# Shaping a minibinder against a DUF306 protein

The target is a DUF306 domain-containing protein from Flavobacteriaceae, possibly a single domain of it.

Target sequence: MKKFLFIFSAFLMISCGNSEEKISEDPADLKTLNGNYELLELDGEDISGEGFILNFEGKEQRLSGKTGCNNFVATYKIQDSIIKFNPPLGTKMYCEGQMEYEEIFNEVIPEIRKVRISDKDLIFLSAENQELLNLQKTEDSE

The starting binder has 70 residues: NPPKFRVYLEFEGEDFTEELEKASRELLKDAVKQAKSEEEVRRILESFEESLEDAGYPGVLSYEIEVIGQ

Computed backbone of the complex, before any changes:
């Protein structure tokens, strides 16, 4: 008759299954995507120092920025820890020396499905866990 | 002072969402504000139409350009 008390205590302590997963699949974390980020890597290529700044507006579920001299916007939706972007829309004026990155960017954005979020870093991943974008939050966003 | 432009934008298309329309309006208004001529405004709008077509939204955008004083 005294064995049921131990079971209750053990179960309450075991409920410390708080997830410490570093890949954010929590919709609340995704809704806090906000501010300016520098694009450091694009489809595996290091482009840090090219000065590509992306802006998230979490309330609008919108990503915007410039790829060289062209402005772009992409909207996204979050469902069950999956993030999906519409194809980017933007201007398509000719910019000497920057069209390659623009083409790659427009090709990879619709392939994004997951995001890994840590303090200042965002890594966007395909469904196959290929790293598509690597971003770092800038100092001027807050 | 550079000339000011007012651009009237209409979006109509299947599956072209209100969110996409709002984002598109904001992008184009910002881009047009930096334009130095009506020709540059037209190039901006034509290039955005190309982007819409590539994204699967052909014929969604209609526009008129009004030049407003200086």
């Amino acid at each position: 008759m005294k064995k049921f008390l131990f079971i209750f205590s053990a179960f309450l302590m075991i409920s410390c299954g708080n997830s410490e997963e570093k890949i954010s699949e929590d919709p609340a974390d995704l809704k806090t995507l906000n501010g300016n980020y520098e694009l450091l890597e694009l489809d595996g290529e290091d482009i840090s120092g090219e000065g590509f700044i992306l802006n998230f507006e979490g309330k609008e579920q919108r990503l915007s920025g410039k790829t060289g001299c062209n402005n772009f916007v992409a909207t996204y939706k979050i469902q069950d820890s999956i993030i999906k972007f519409n194809p980017p829309l933007g201007t398509k004026m000719y910019c000497e020396g920057q069209m390659e990155y623009e083409e790659i960017f427009n090709e990879v954005i619709p392939e994004i499905r997951k995001v890994r979020i840590s303090d200042k870093d965002l890594i966007f991943l395909s469904a196959e866990n290929q790293e598509l974008l690597n971003l770092q939050k800038t100092e001027d966003s807050e | 002072n550079p000339p000011k432009f007012r651009v009237y934008l209409e979006f109509e298309g299947e599956d072209f969402t209100e969110e996409l329309e709002k984002a598109s309006r904001e992008l184009l208004k910002d881009a047009v504000k930096q334009a130095k001529s009506e020709e540059e405004v037209r190039r901006i709008l034509e290039s955005f139409e190309e982007s819409l077509e590539d994204a699967g939204y052909p014929g969604v955008l209609s526009y008129e350009i009004e030049v407003i004083g200086q």

The target's site combines a strand surface around V73 and T75, the charged residues E60 and R62, and a loop running from N86 to M93. The binder faces it mainly with two helices. Every structure and binding outcome here comes from computational prediction, and none is a measurement. Each mutant is made from the best design so far, called the incumbent, and compared with it. Mutations always refer to the binder.

## 1. L20Y + D54I

What happens with L20Y + D54I, which puts a ring in helix 1 and removes a charge from helix 2?

Result: The pair is computed to be unfavorable. Binder Y20 keeps leucine's contacts with target T75 and N86, reaches L89 and hydrogen-bonds to the P87 backbone. However, binder I54 only grazes target K92, where aspartate forms a salt bridge. That loss may outweigh the gains, though the mutations are not tested separately.

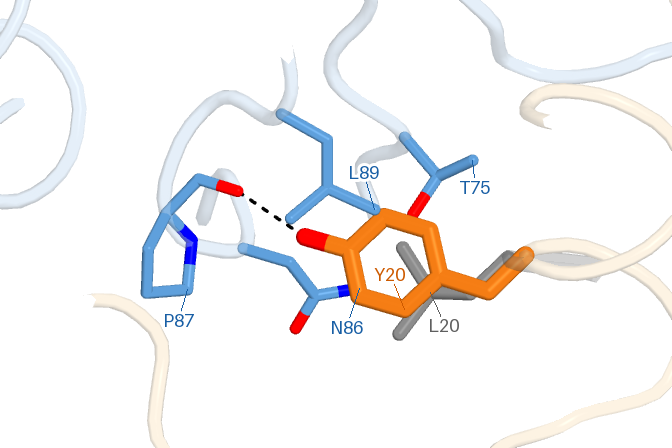
L20Y is shown with the old side chain in gray, the new one in orange, and target T75, N86, P87 and L89 in blue. Each close-up shows one of several predicted models, with close polar atoms joined by dashes; the discussion ignores those that don't recur across predictions.

## 2. F48Q

Can a polar amide replace an aromatic ring in helix 2, as in F48Q?

Result: This mutation is expected to reduce affinity sharply. Binder F48 rests against target L89 and G90, whereas the mutant cannot be placed reliably. Glutamine is probably a poor cover for this nonpolar patch of the loop.

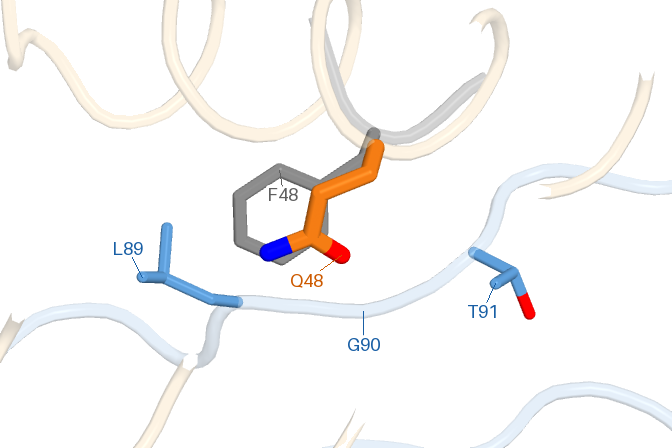
F48Q is shown with target L89, G90 and T91.

## 3. K22M + E50R

How does the binder respond to K22M + E50R, removing a charge in helix 1 and reversing one in helix 2?

Result: The combination is computed to be roughly neutral. Binder M22 gives up lysine's salt bridge to target E60 and only brushes R62. Binder R50 hydrogen-bonds to the backbone of target K92, a residue that glutamate simply leans against. Loss and gain may cancel, and the starting design stays.

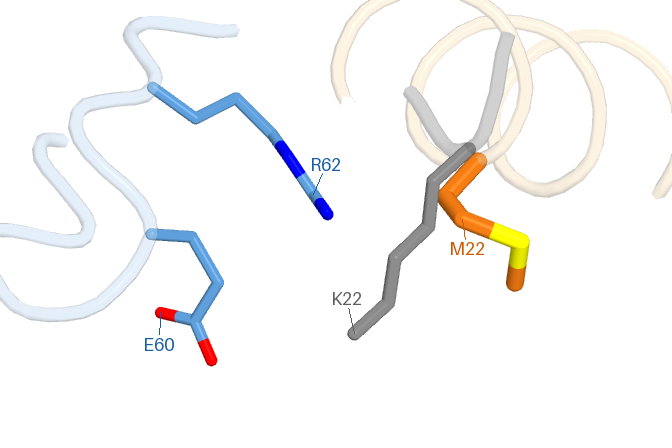
K22M appears beside target E60 and R62.

## 4. F48L

Does F48L, with a smaller but still hydrophobic side chain, suit helix 2?

Result: Leucine is computed to be unfavorable. No dependable bound arrangement emerges to compare with phenylalanine's contacts at target L89 and G90. The penalty is milder than for glutamine, suggesting that hydrophobicity supplies part of what is needed and the ring's size or shape adds more.

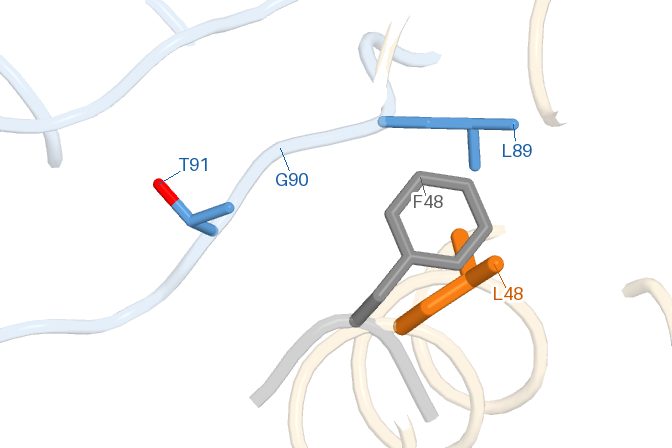
F48L is drawn with target L89, G90 and T91.

## 5. S47W

What does S47W do by placing a large indole in helix 2?

Result: It is expected to reduce affinity. Binder S47 touches target T91 and K92 and hydrogen-bonds to the K92 backbone. Tryptophan contacts target K92 and M93 but loses that bond and T91, while binder F48 loses target G90. A small polar group seems to fit this loop better.

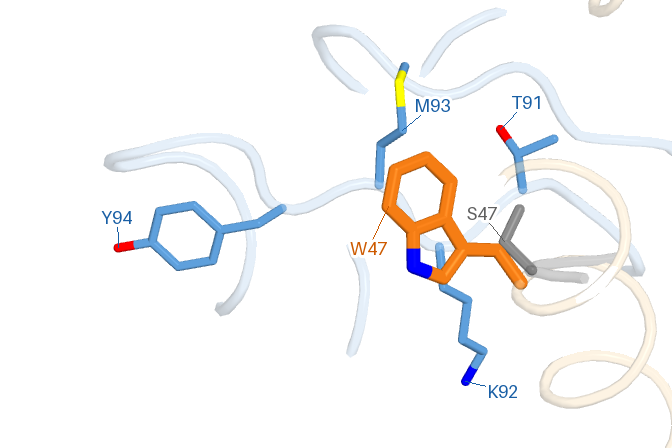
S47W is shown alongside target T91, K92, M93 and Y94.

## 6. S51Y

One turn farther along helix 2, how does S51Y fare?

Result: The mutant is computed to be unfavorable. Binder S51 hydrogen-bonds to the backbone of target G90 and touches K92. With tyrosine the binder's placement is uncertain, so crowding at this close approach is plausible but unconfirmed.

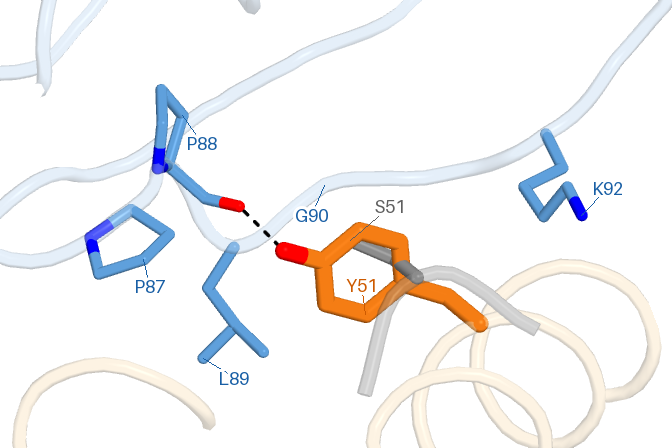
S51Y appears with target P87 through G90, plus K92.

## 7. P58E

Does it matter when P58E swaps a rigid proline for glutamate in a binder loop?

Result: The change is expected to enhance affinity, and this mutant becomes the incumbent. Neither residue holds a steady target contact, but neighboring binder Y57 gains a hydrogen bond to the target P87 backbone. Packing shifts too: binder L20 replaces F16 at target L89, and binder L27 replaces F48 at target G90. Removing proline may let the loop settle differently.

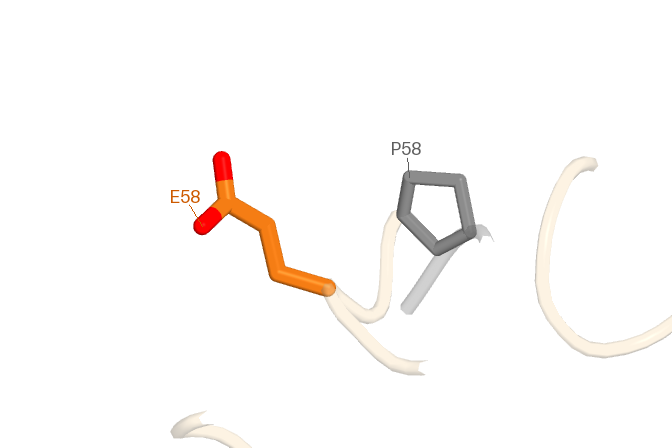
P58E is shown with the old binder laid onto the new pose and no target residue near enough to draw.

## 8. A23L + R43L

What follows when A23L + R43L adds a leucine to each helix?

Result: The pair is computed to be strongly unfavorable. Binder L23 keeps alanine's contacts with target R62 and V73 and adds T75, while binder L43 meets target M93 as arginine does. Elsewhere, binder Y57 loses target P87 and binder S47 loses target T91. Extra bulk against the strands could displace the binder, but either mutation may be responsible.

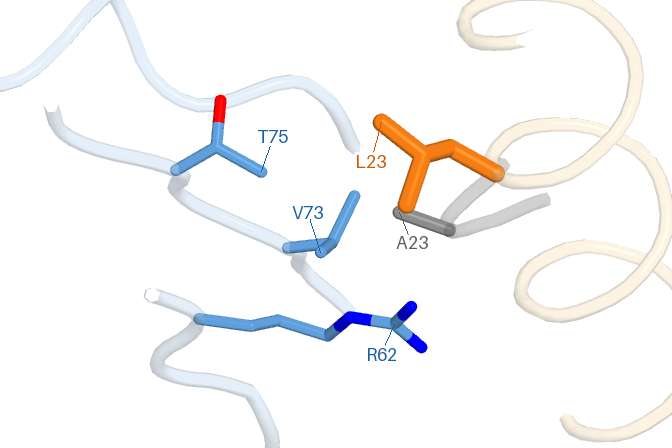
A23L is drawn against target R62, V73 and T75.

## 9. V41A

What comes of trimming a helix 2 side chain with V41A?

Result: Alanine is computed to be favorable and is carried forward. Binder position 41 has no stable target contact before or after. Binder L20 regains target T75 and binder F48 regains target G90, which binder L27 releases. The effect appears indirect, perhaps through how the helices sit together.

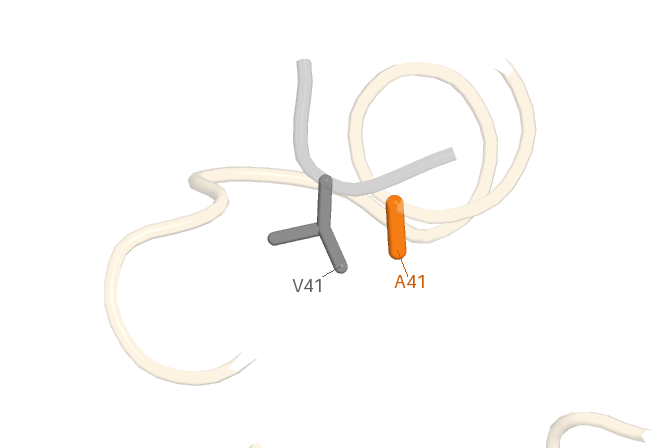
V41A is shown with no target residue within drawing range.

## 10. E19Q

How does E19Q, turning an acid into an amide in helix 1, affect the design?

Result: It is expected to reduce affinity. Binder E19 only skims target E60 and T75, whereas glutamine lies against T75 and hydrogen-bonds to the backbones of target E60, Q61 and Y76. Binder L20 loses target T75, but the contacts do not readily explain the decline.

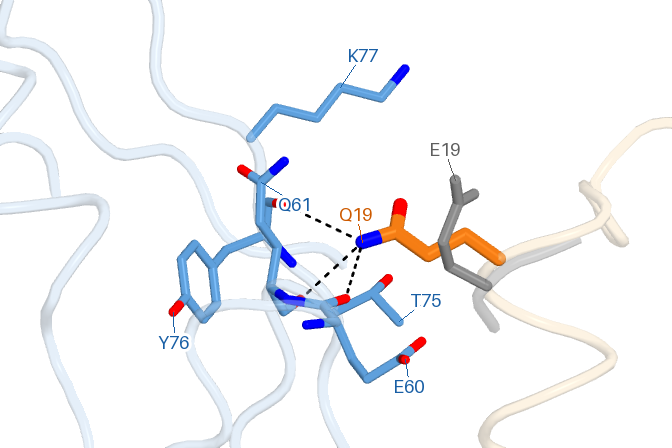
E19Q appears among target E60, Q61, T75, Y76 and K77.

## 11. E19Q + A31L + L52I + V60T

What about E19Q + A31L + L52I + V60T, spanning both helices and strand 2?

Result: Together they are expected to enhance affinity, and all four enter the incumbent. Binder Q19 makes the same backbone bonds as in the previous mutant. Binder L31 reaches target N71, which alanine does not steadily touch. Binder I52 preserves the contact with target L89, now joined by binder S51, while binder position 60 still has no steady partner. Since E19Q alone is unfavorable, the benefit probably depends on its companions, though none is isolated.

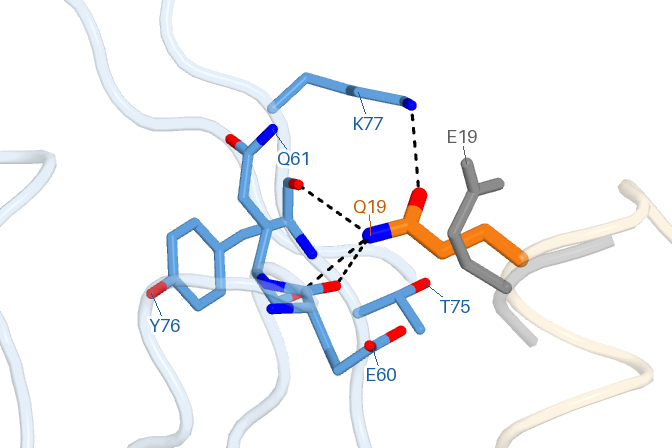
E19Q in the combined mutant is shown with target E60, Q61, T75, Y76 and K77.

## 12. Q19K + K22R + L27G + D54M

Where does Q19K + K22R + L27G + D54M lead, altering interface positions in both helices?

Result: This set is computed to be highly unfavorable. Binder G27 loses leucine's contacts with target N71, F72 and V73, and binder M54 loses the salt bridge to target K92. Binder K19 trades the backbone bonds for a hydrogen bond to target Q61. Binder R22 still pairs with target E60 but sits near the like charge of R62. Lost packing, poorer charge pairing and glycine's tendency to loosen helices could all contribute.

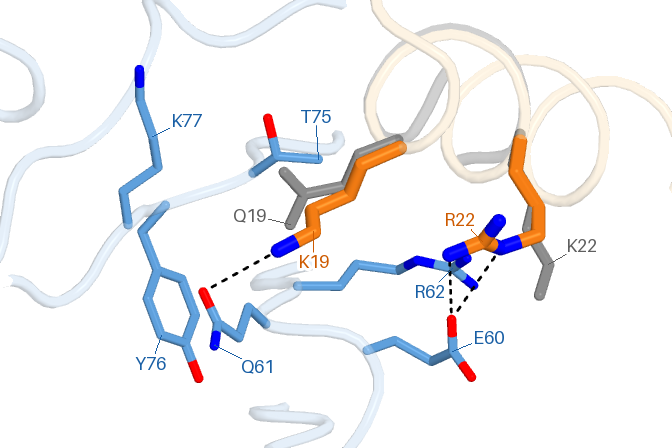
Q19K + K22R is drawn with target E60, Q61, R62, T75, Y76 and K77.

## 13. R43Q

What is the effect of removing a positive charge from helix 2 through R43Q?

Result: Predicted affinity is about unchanged, so the incumbent stays. Arginine and glutamine both make only glancing contact with target M93, suggesting that this charge matters little to the interface.

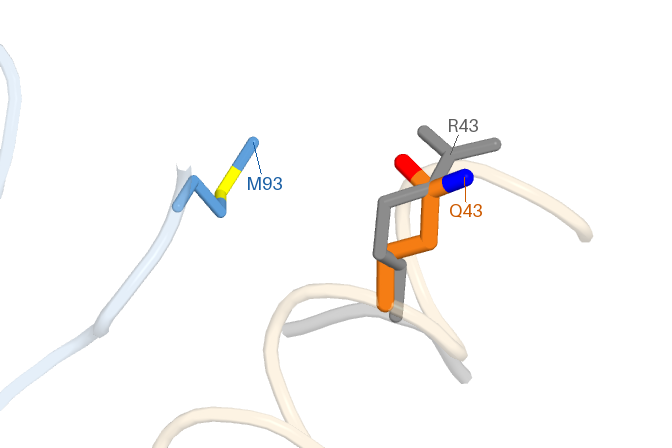
R43Q is shown near target M93.

## 14. Q19E

What happens if Q19E now restores the original acid in helix 1?

Result: The reversal is computed to be about neutral, and binder Q19 is retained. Glutamate replaces the backbone bonds to target E60, Q61 and Y76 with a salt bridge to K77. In this background, the two kinds of polar contact appear similarly useful.

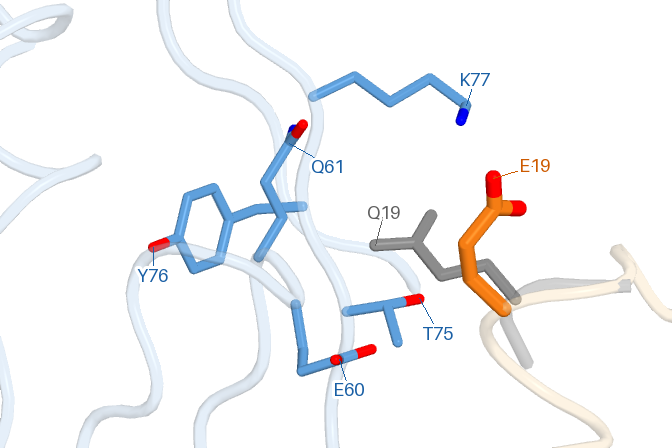
Q19E appears with target E60, Q61, T75, Y76 and K77.

## 15. L20I + K29E

How does helix 1 take L20I + K29E, a change in branching plus a charge reversal?

Result: The pair is computed to be favorable and gives a new incumbent. Binder I20 touches target N86, whereas the preceding leucine touches L89. Binder position 29 has no steady target contact with either charge. Binder L27 loses target N71 and binder I52 loses target L89, so the contacts leave the gain unexplained.

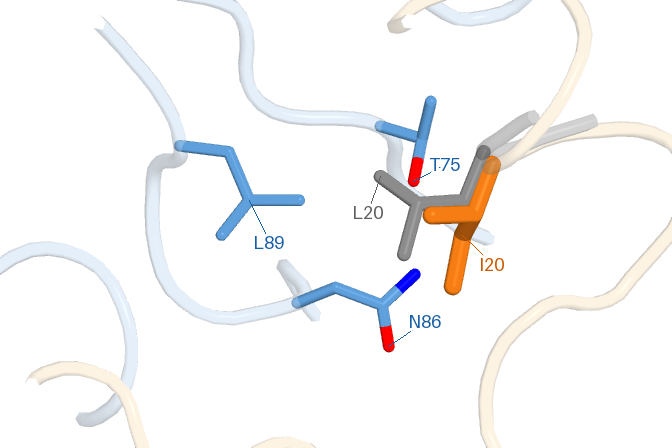
L20I is drawn beside target T75, N86 and L89.

## 16. S24V + F48N + D54G + A55K

What does S24V + F48N + D54G + A55K bring, with one change in helix 1 and the rest in helix 2?

Result: It is expected to reduce affinity greatly. Binder N48 touches target T91 instead of L89 and G90, binder G54 cannot pair with target K92, and binder S51 loses its bond to target G90. Binder V24 meets target L89 more fully than serine does, while binder position 55 remains marginal. The outcome fits the earlier replacements of binder F48, although the blame cannot be assigned to one mutation.

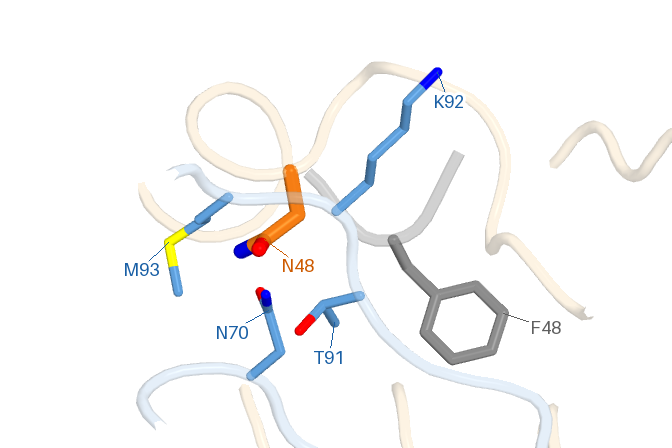
F48N is shown with target N70, T91, K92 and M93, with the old binder laid onto the new pose.

## 17. S47E + S51A

Can S47E + S51A substitute an acid and a methyl group for two helix 2 serine side chains?

Result: The exchange is computed to be unfavorable. Binder E47 keeps the backbone bond to target K92 but loses T91. Binder A51 still touches target K92, yet loses L89 and, lacking a hydroxyl, the bond to G90. Either set of losses could account for the decline.

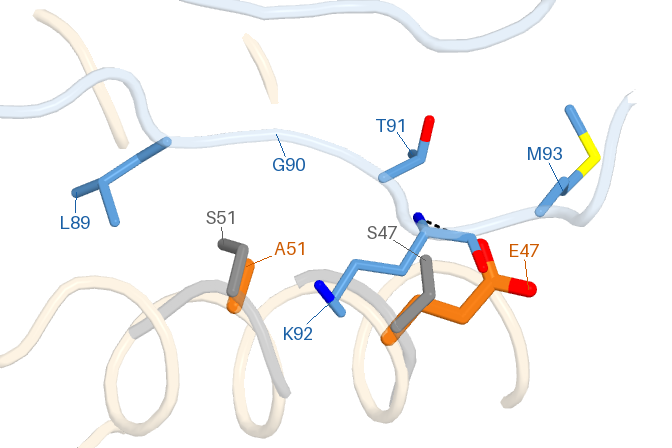
S47E + S51A appears along target L89 through M93.

## 18. K22N + A55I

How does K22N + A55I fare, shortening a helix 1 side chain and enlarging one in helix 2?

Result: These mutations are expected to reduce affinity and are not kept. Binder N22 gives up the salt bridge to target E60. Binder I55 engages target P87 and L89 more than alanine does, but binder Y57 loses its bond to target P87. Because mutant 3 loses the same salt bridge with no net penalty, disturbing binder Y57 is a plausible cause, though both comparisons involve paired mutations.

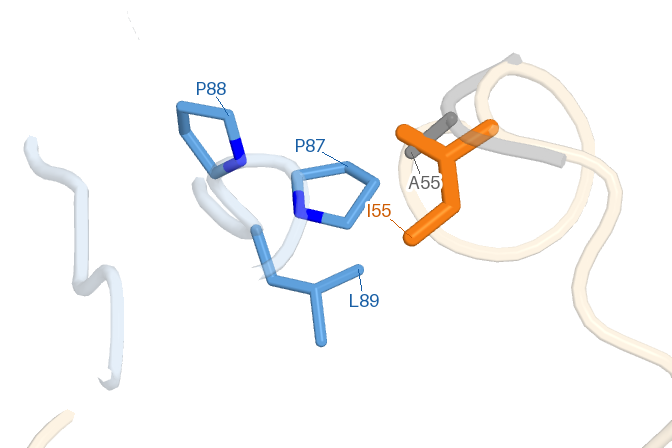
A55I is shown next to target P87, P88 and L89.

## What the target wants from a binder

The overall best is mutant 15: NPPKFRVYLEFEGEDFTEQIEKASRELLEDLVKQAKSEEEARRILESFEESIEDAGYEGTLSYEIEVIGQ

It carries E19Q + L20I + K29E + A31L + V41A + L52I + P58E + V60T. It is computed to be far more favorable than the start, and its interface is predicted with confidence.

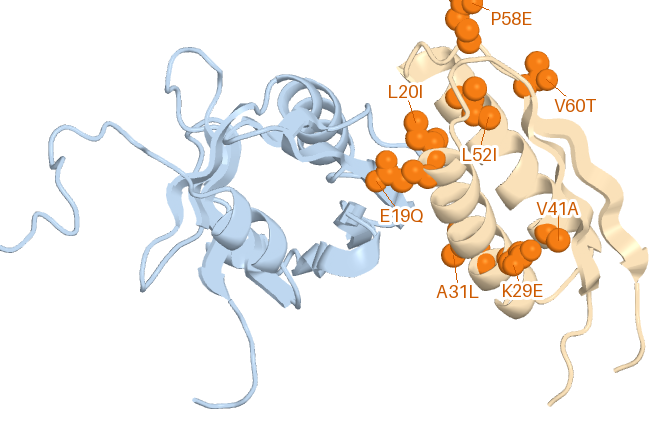
The whole final complex shows the target in pale blue, the binder in pale orange, and side chains that differ from the start as orange spheres.

Along the target's loop, the predictions most clearly favor an aromatic binder F48 over target L89 and G90. They also favor small hydroxyl side chains at binder 47 and 51, bonding to the target backbone at K92 and G90. Binder D54 supplies an acid for target K92 and binder Y57 a hydrogen bond to target P87, though neither is tested alone.

On helix 1, the favored design places a small A23 and hydrophobic I20, L27 and L31 against the target's strands and nearby N86. Binder K22 and E26 complement target E60 and R62. In the later designs, binder position 19 accepts glutamine or glutamate, and position 43 arginine or glutamine. Away from direct contact, the predictions favor binder E58 and A41.

The predictions disfavor smaller or polar replacements for binder F48 and bulky rings at binder 47 or 51. They also disfavor the tested combinations that remove binder L27 or D54, or that enlarge binder A23 or A55, even when new contacts appear.